# Fitting a nanobody to an actinomycete acetyltransferase

A valine near the end of a helix marked the site on this target, a predicted acetyltransferase from Actinomycetes. The binder was a nanobody, numbered here sequentially along its chain. All structures and effects on binding were computed, and none was measured.

Target sequence: MIALVLPAHDRRDSWLESVREFAGATLHGYATFGFEADALADSATFDRWLAREVAQRTEGQDGFVPATVFWIVDDAAPERVLGSIHLRHELNDWLLADGGHVGYGIRPSARGRGVATAALALVIDEARVMGIDRLLLICDADNPASRATIVAAGGELEDVRGAYERYWIRLT

Starting nanobody: EVQLVESGGGVVQPGGSLRLSCVASRIPKLSPLFAWYRQTPGNQRDWLATIRADGKTIYADSVKGRFTVSRDNAKNTVYLQMNSLRPEDTALYYCRDGVVLYWGQGTLVTVSS

Predicted complex (target, then binder):
């Protein structure tokens, strides 16, 4: 069964393996903005990233909104990180237009198994508990996998802005 | 690391009331997000209510109007006032720190005659 956990040292090595699997592709949902992917293998760099993400849960850091990054695991093998999903607790103007509330990325070796769909459902539960009334999800217009995930979670299309489709999921 | 201790559970008749407490320790102040859940044997924990640092509260439909969540920041304590209790409210009740996602050990509420 898919579960969400908070980043911590006990899964650091598996998480780093997941980062390397992307092979330089964009780490959607990993919340690594401001850190080089290769540099996160360094223990001190990882500690700085983790400390930032811990602080981000209660107050926005460096001009960002409050947010929570989760690591995605399967209870059957809970030591292995399958990917990451990032929940922003509110929207600023940029997120309203372009970023949305939620970003996620599944390591290549774990794709095609419903992991993203299950992780999004769990993040919706967390958002509801936080009192968020609706979630904005944005996908590229040419990304049928992401669109299917959003629609399966109850996403309703608001509009299309250039190359992006913007969906709302109502939580109340 | 934070430690959460629930108390105030017990046996009460249908229609009765109980007040649960959740005391947070090993932190300098209450987390900005706390929630109450309950669990019956063999089931997942059900979310009941949330209270935020600004005092805003959110309730699950199953308890809205009967349960009230509150917080006392000076005492590092979150409360759940439960009124008009029914046999289906019998469960183990947990508080949860919604920022670090830590659970208490739970307090048992039994509603029976």

That valine, Val129, lay against the binder's Trp47 and Thr50, while its neighbours Met130 and Gly131 met binder Leu33 and Ile58. The nanobody's CDR3 loop reached target Glu126, Arg57, Thr58, Leu6 and Phe70. This design served as the first running best.

Mutant 1. L33I/G98V was predicted to bind more tightly and became the running best. In CDR1, Ile33 kept leucine's contact with target Met130. In CDR3, Val98 added hydrophobic packing against target Val129 and Met130 where glycine had made no lasting contact. Binder Lys56 also gained a salt bridge to target Asp133. Neither mutation could be credited separately.

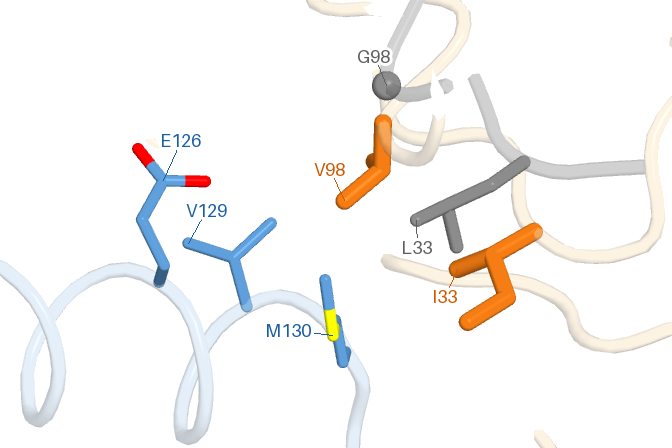
L33I/G98V, with old side chains in gray, new ones in orange, and target Glu126, Val129 and Met130 in blue. Throughout, dashed lines are the polar contacts of just the one model drawn; only those that persist from model to model count as bonds in the text.

Mutant 2. V98N was expected to hurt. Valine had rested on target Val129 and Met130, but with asparagine the binder could not be placed reliably. A polar amide probably suited that greasy patch poorly.

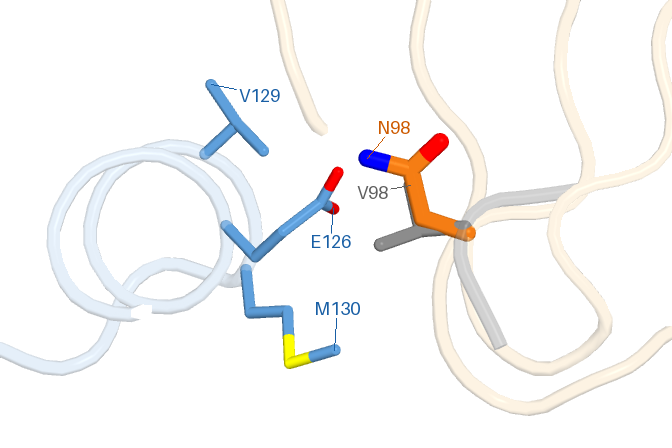
V98N beside target Glu126, Val129 and Met130.

Mutant 3. With L101N in CDR3, the modelled interface improved, and the mutation was kept. Leucine had packed against target Leu6, which asparagine only grazed, so the contacts did not explain the gain.

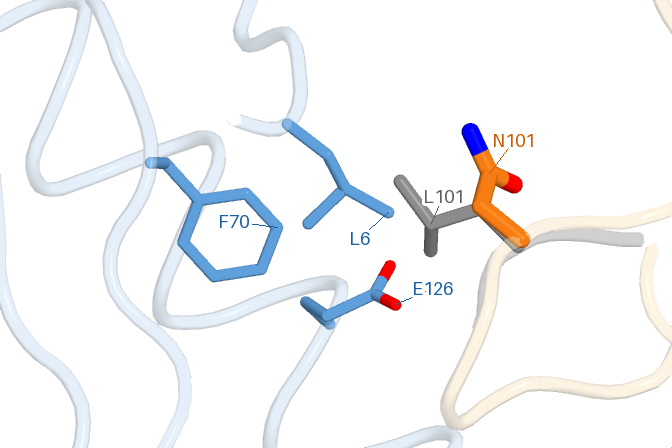
L101N with target Leu6, Phe70 and Glu126.

Mutant 4. T50M in CDR2 was predicted to bind far more weakly. Threonine had both packed against target Val129 and hydrogen-bonded to its backbone, whereas the mutant had no dependable binding geometry. Methionine lacks the hydroxyl and may also have been too long.

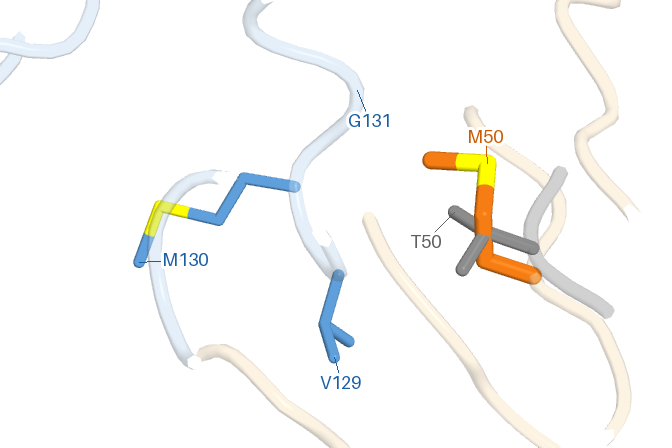
T50M near target Val129, Met130 and Gly131.

Mutant 5. P32G/V98T was expected to be a much weaker binder. Gly32 in CDR1 lost proline's contact with target Thr58, and Thr98 left target Met130 and only brushed Val129. Salt bridges from binder Lys29 to target Glu59 and binder Lys56 to target Asp133 also disappeared. A looser loop, a more polar residue 98, or both may have been responsible.

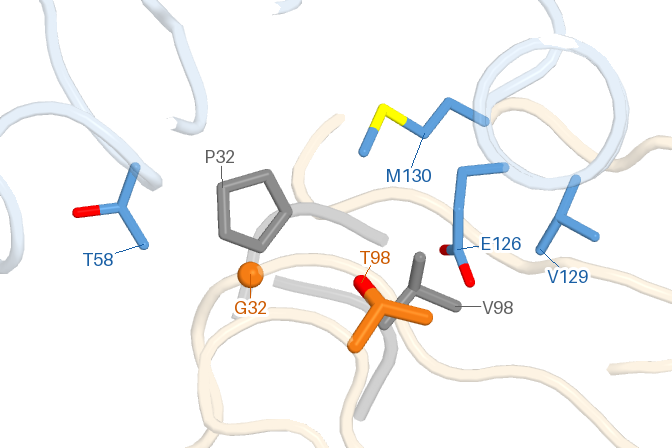
P32G/V98T with target Thr58, Glu126, Val129 and Met130.

Mutant 6. K56T/V99I left predicted binding about the same and was not kept. In CDR2, Thr56 gave up lysine's salt bridge to target Asp133 and hydrogen bond to the Gly131 backbone. In CDR3, Ile99 retained valine's packing against target Arg57 but not Thr58. Binder Lys29 again lost its salt bridge. A neutral pair can hide opposing effects.

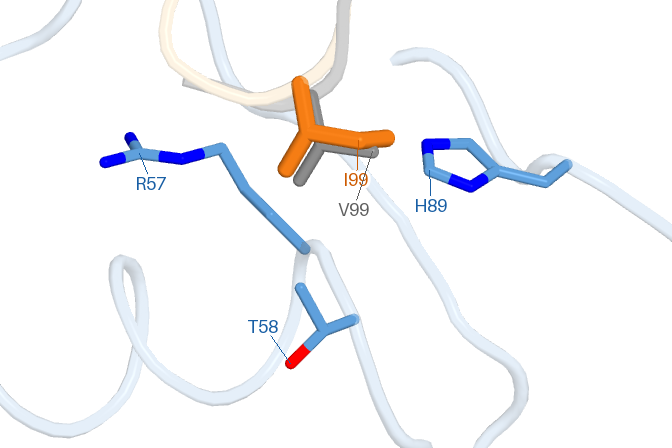
The V99I mutation beside target Arg57, Thr58 and His89.

Mutant 7. P32N made little difference to the modelled interface, and proline stayed. Asparagine only skimmed target Thr58, suggesting that proline's closer packing there was dispensable.

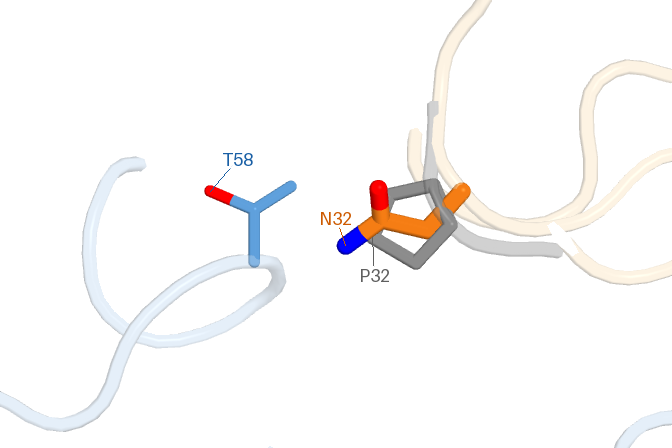
P32N next to target Thr58.

Mutant 8. R96K in CDR3 was expected to hurt badly. Arginine had formed a salt bridge with target Glu126, and although lysine kept the charge, no reliable complex emerged. Arginine's reach and its flat, hydrogen-bonding guanidinium group probably mattered.

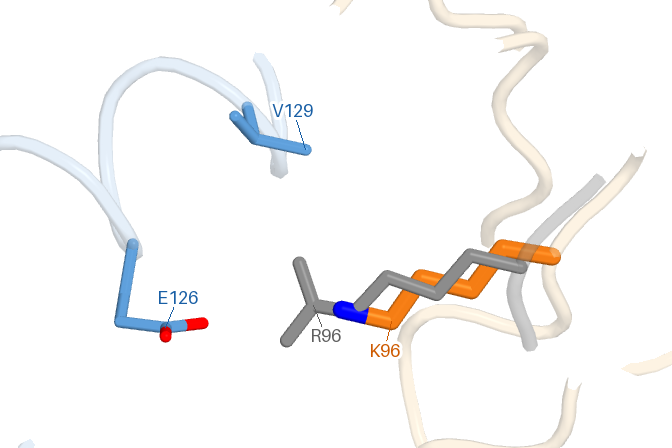
R96K with target Glu126 and Val129.

Mutant 9. R96L was predicted to bind much more weakly. Leucine could not replace the salt bridge to target Glu126, and the binder's placement again became uncertain. Apparently neither charge alone nor hydrophobic bulk could stand in for arginine.

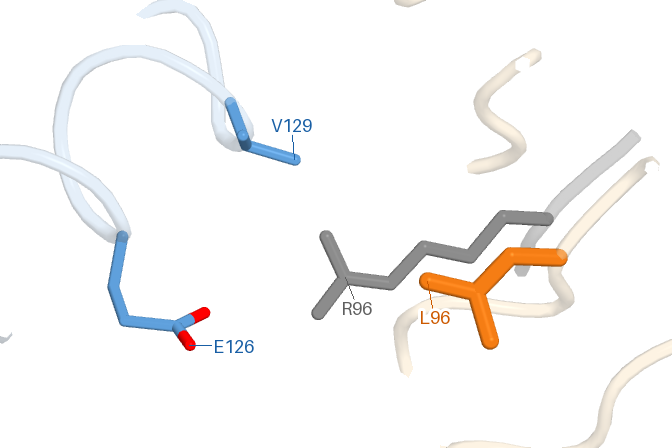
R96L with target Glu126 and Val129.

Mutant 10. With I58D/V100A, the modelled interface deteriorated. Ile58 in CDR2 had lightly touched target Arg128, Val129 and Gly131, while aspartate put a negative charge near target Asp133. In CDR3, Ala100 kept valine's faint contact with target Leu6 but lost that with Arg57. Repulsion was a plausible cause, though the mutations were not separated.

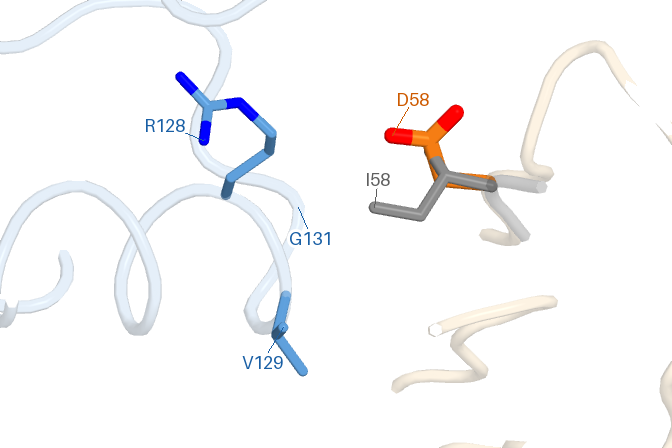
The I58D mutation near target Arg128, Val129 and Gly131.

Mutant 11. R52Y in CDR2 was expected to be a far weaker binder. Tyrosine preserved arginine's hydrogen bond to the target Met130 backbone and added packing on that residue. Binder Val99 and Asn101 also gained contacts, with target Arg57 and Leu6 respectively. However, binder Ile33 came off Met130, and the binder lost Lys56's hydrogen bond and Lys29's salt bridge. The ring may have won its place by displacing its neighbours.

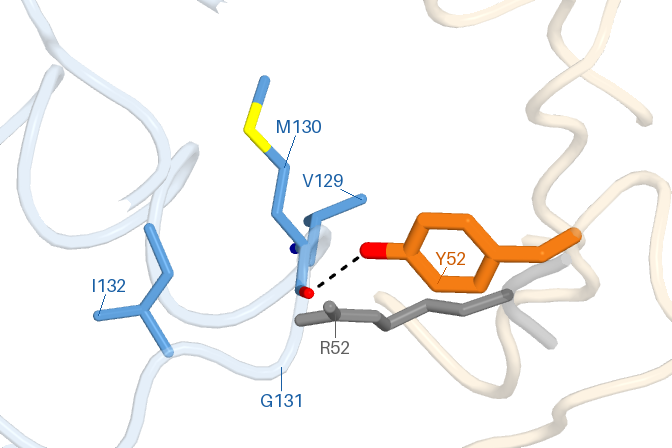
R52Y beside target Val129, Met130, Gly131 and Ile132.

Mutant 12. I58L was predicted to bind about as well as the running best and was not adopted. Leucine settled against target Gly131, which isoleucine had only grazed, while binder Val98 lost contact with target Met130. The position seemed to tolerate a similar aliphatic side chain.

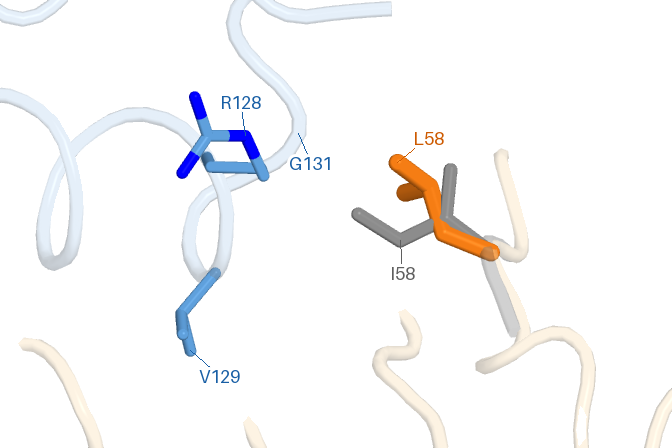
I58L near target Arg128, Val129 and Gly131.

Mutant 13. I58K was expected to hurt. Lysine replaced isoleucine's light contacts with packing on target Gly131 and a salt bridge to Asp133, so contacts alone did not explain the loss. Binder Lys56 already paired with that aspartate, and a second lysine may have competed with it.

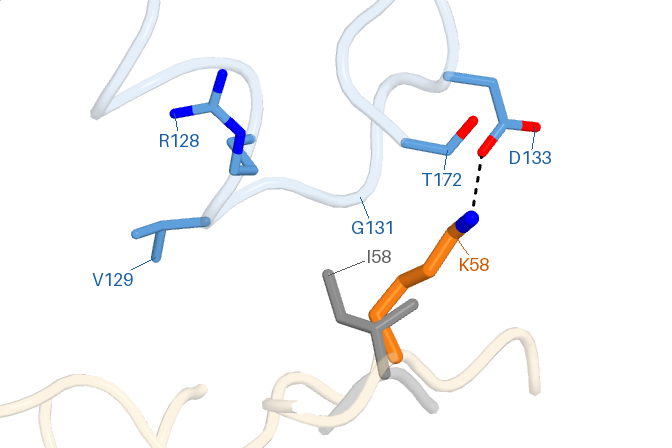
I58K with target Arg128, Val129, Gly131 and Asp133.

Mutant 14. The modelled interface deteriorated sharply with V99Y. Tyrosine kept valine's contacts with target Arg57 and Thr58, reached His89 and Met130, and hydrogen-bonded to His89. These additions gave no clear reason for the loss, though accommodating the ring may have strained the loop.

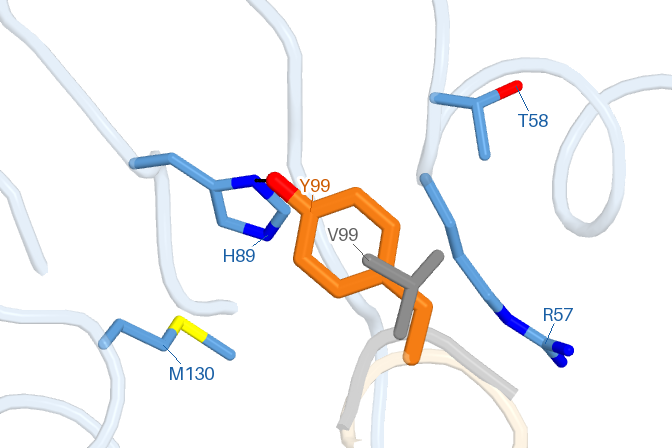
V99Y among target Arg57, Thr58, His89 and Met130.

Mutant 15. V99I alone was expected to be a stronger binder and became the running best. Isoleucine stayed on target Arg57 but left Thr58, and binder Val98 left target Met130. The gain was not evident from these contacts, but a slightly larger aliphatic group may have fitted arginine's hydrocarbon stem better. In hindsight, K56T had probably cancelled this benefit in mutant 6.

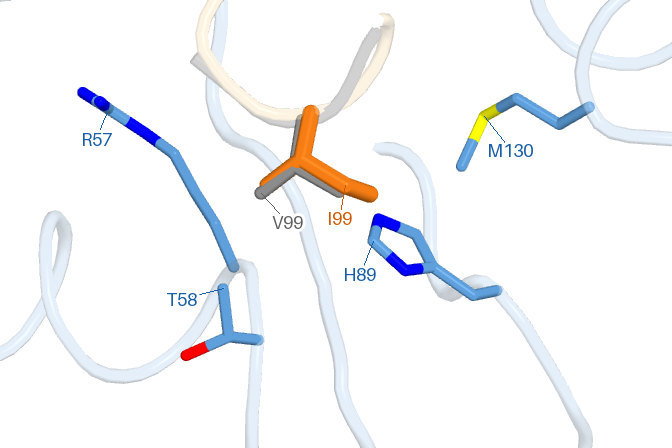
V99I among target Arg57, Thr58, His89 and Met130.

Mutant 16. K56H was predicted to bind more weakly. Histidine held neither target Asp133 nor the Gly131 backbone, and binder Arg52 lost its hydrogen bond to target Met130, although binder Val98 regained packing there. Like threonine, histidine probably lacked the necessary length and steady positive charge.

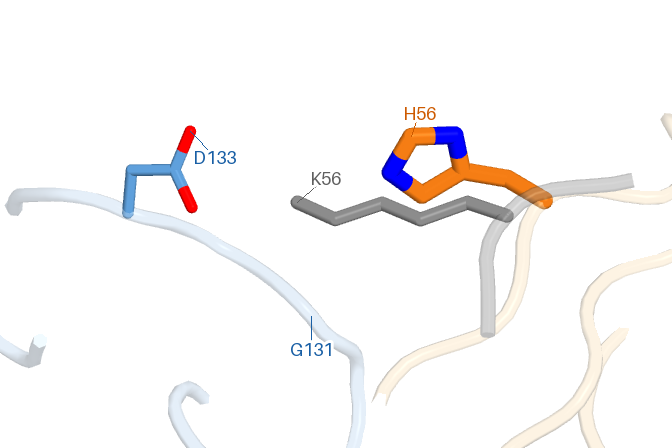
K56H beside target Gly131 and Asp133.

Mutant 17. V100D was expected to help and was carried forward. Valine had only brushed target Leu6 and Arg57, whereas aspartate formed a salt bridge with Arg57. The backbone of binder Ile99 also gained a hydrogen bond to that arginine, suggesting that the charge pair helped seat CDR3.

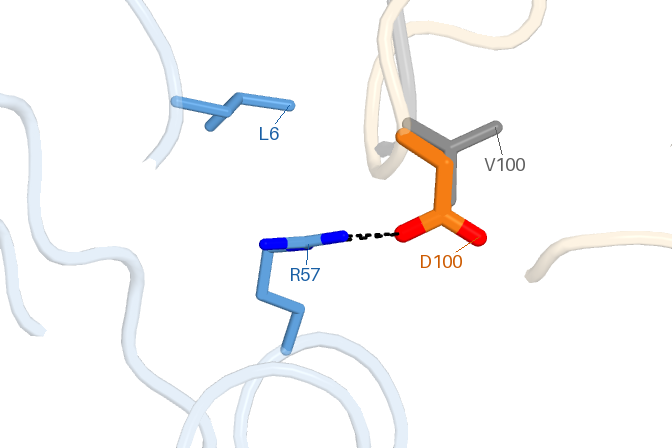
V100D with target Leu6 and Arg57.

Mutant 17 was the best design overall. It carried L33I/G98V/V99I/V100D/L101N, had a confidently modelled interface, and was predicted to bind far more tightly than the starting nanobody.

Final nanobody: EVQLVESGGGVVQPGGSLRLSCVASRIPKLSPIFAWYRQTPGNQRDWLATIRADGKTIYADSVKGRFTVSRDNAKNTVYLQMNSLRPEDTALYYCRDVIDNYWGQGTLVTVSS

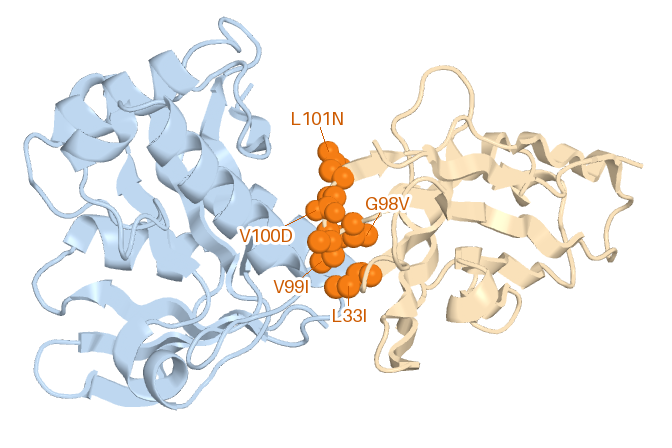
The final complex, with the target in pale blue, the binder in pale orange and the mutated side chains as orange spheres.

The predictions favored a binder that surrounded target Val129 and Met130 with hydrophobic side chains: Ile33, Val98 and the framework's Trp47, which was never varied. Binder Thr50, Arg52 and Lys56 hydrogen-bonded to the target backbone from Val129 to Gly131. Around this core, the preferred charges were arginine at binder position 96 for target Glu126, lysine at 56 for Asp133, and aspartate at 100 for Arg57. Medium aliphatic side chains suited binder positions 58 and 99, and asparagine was preferred to leucine at 101 for reasons that remained unclear.

The predictions disfavored aromatic bulk at binder positions 52 and 99, methionine at 50, polarity at 98, charge at 58, and the replacements tried for Arg96 and Lys56. Extra contacts alone were a poor guide. The modelled interface fared best with compact side chains that left its backbone hydrogen bonds and main salt bridges intact.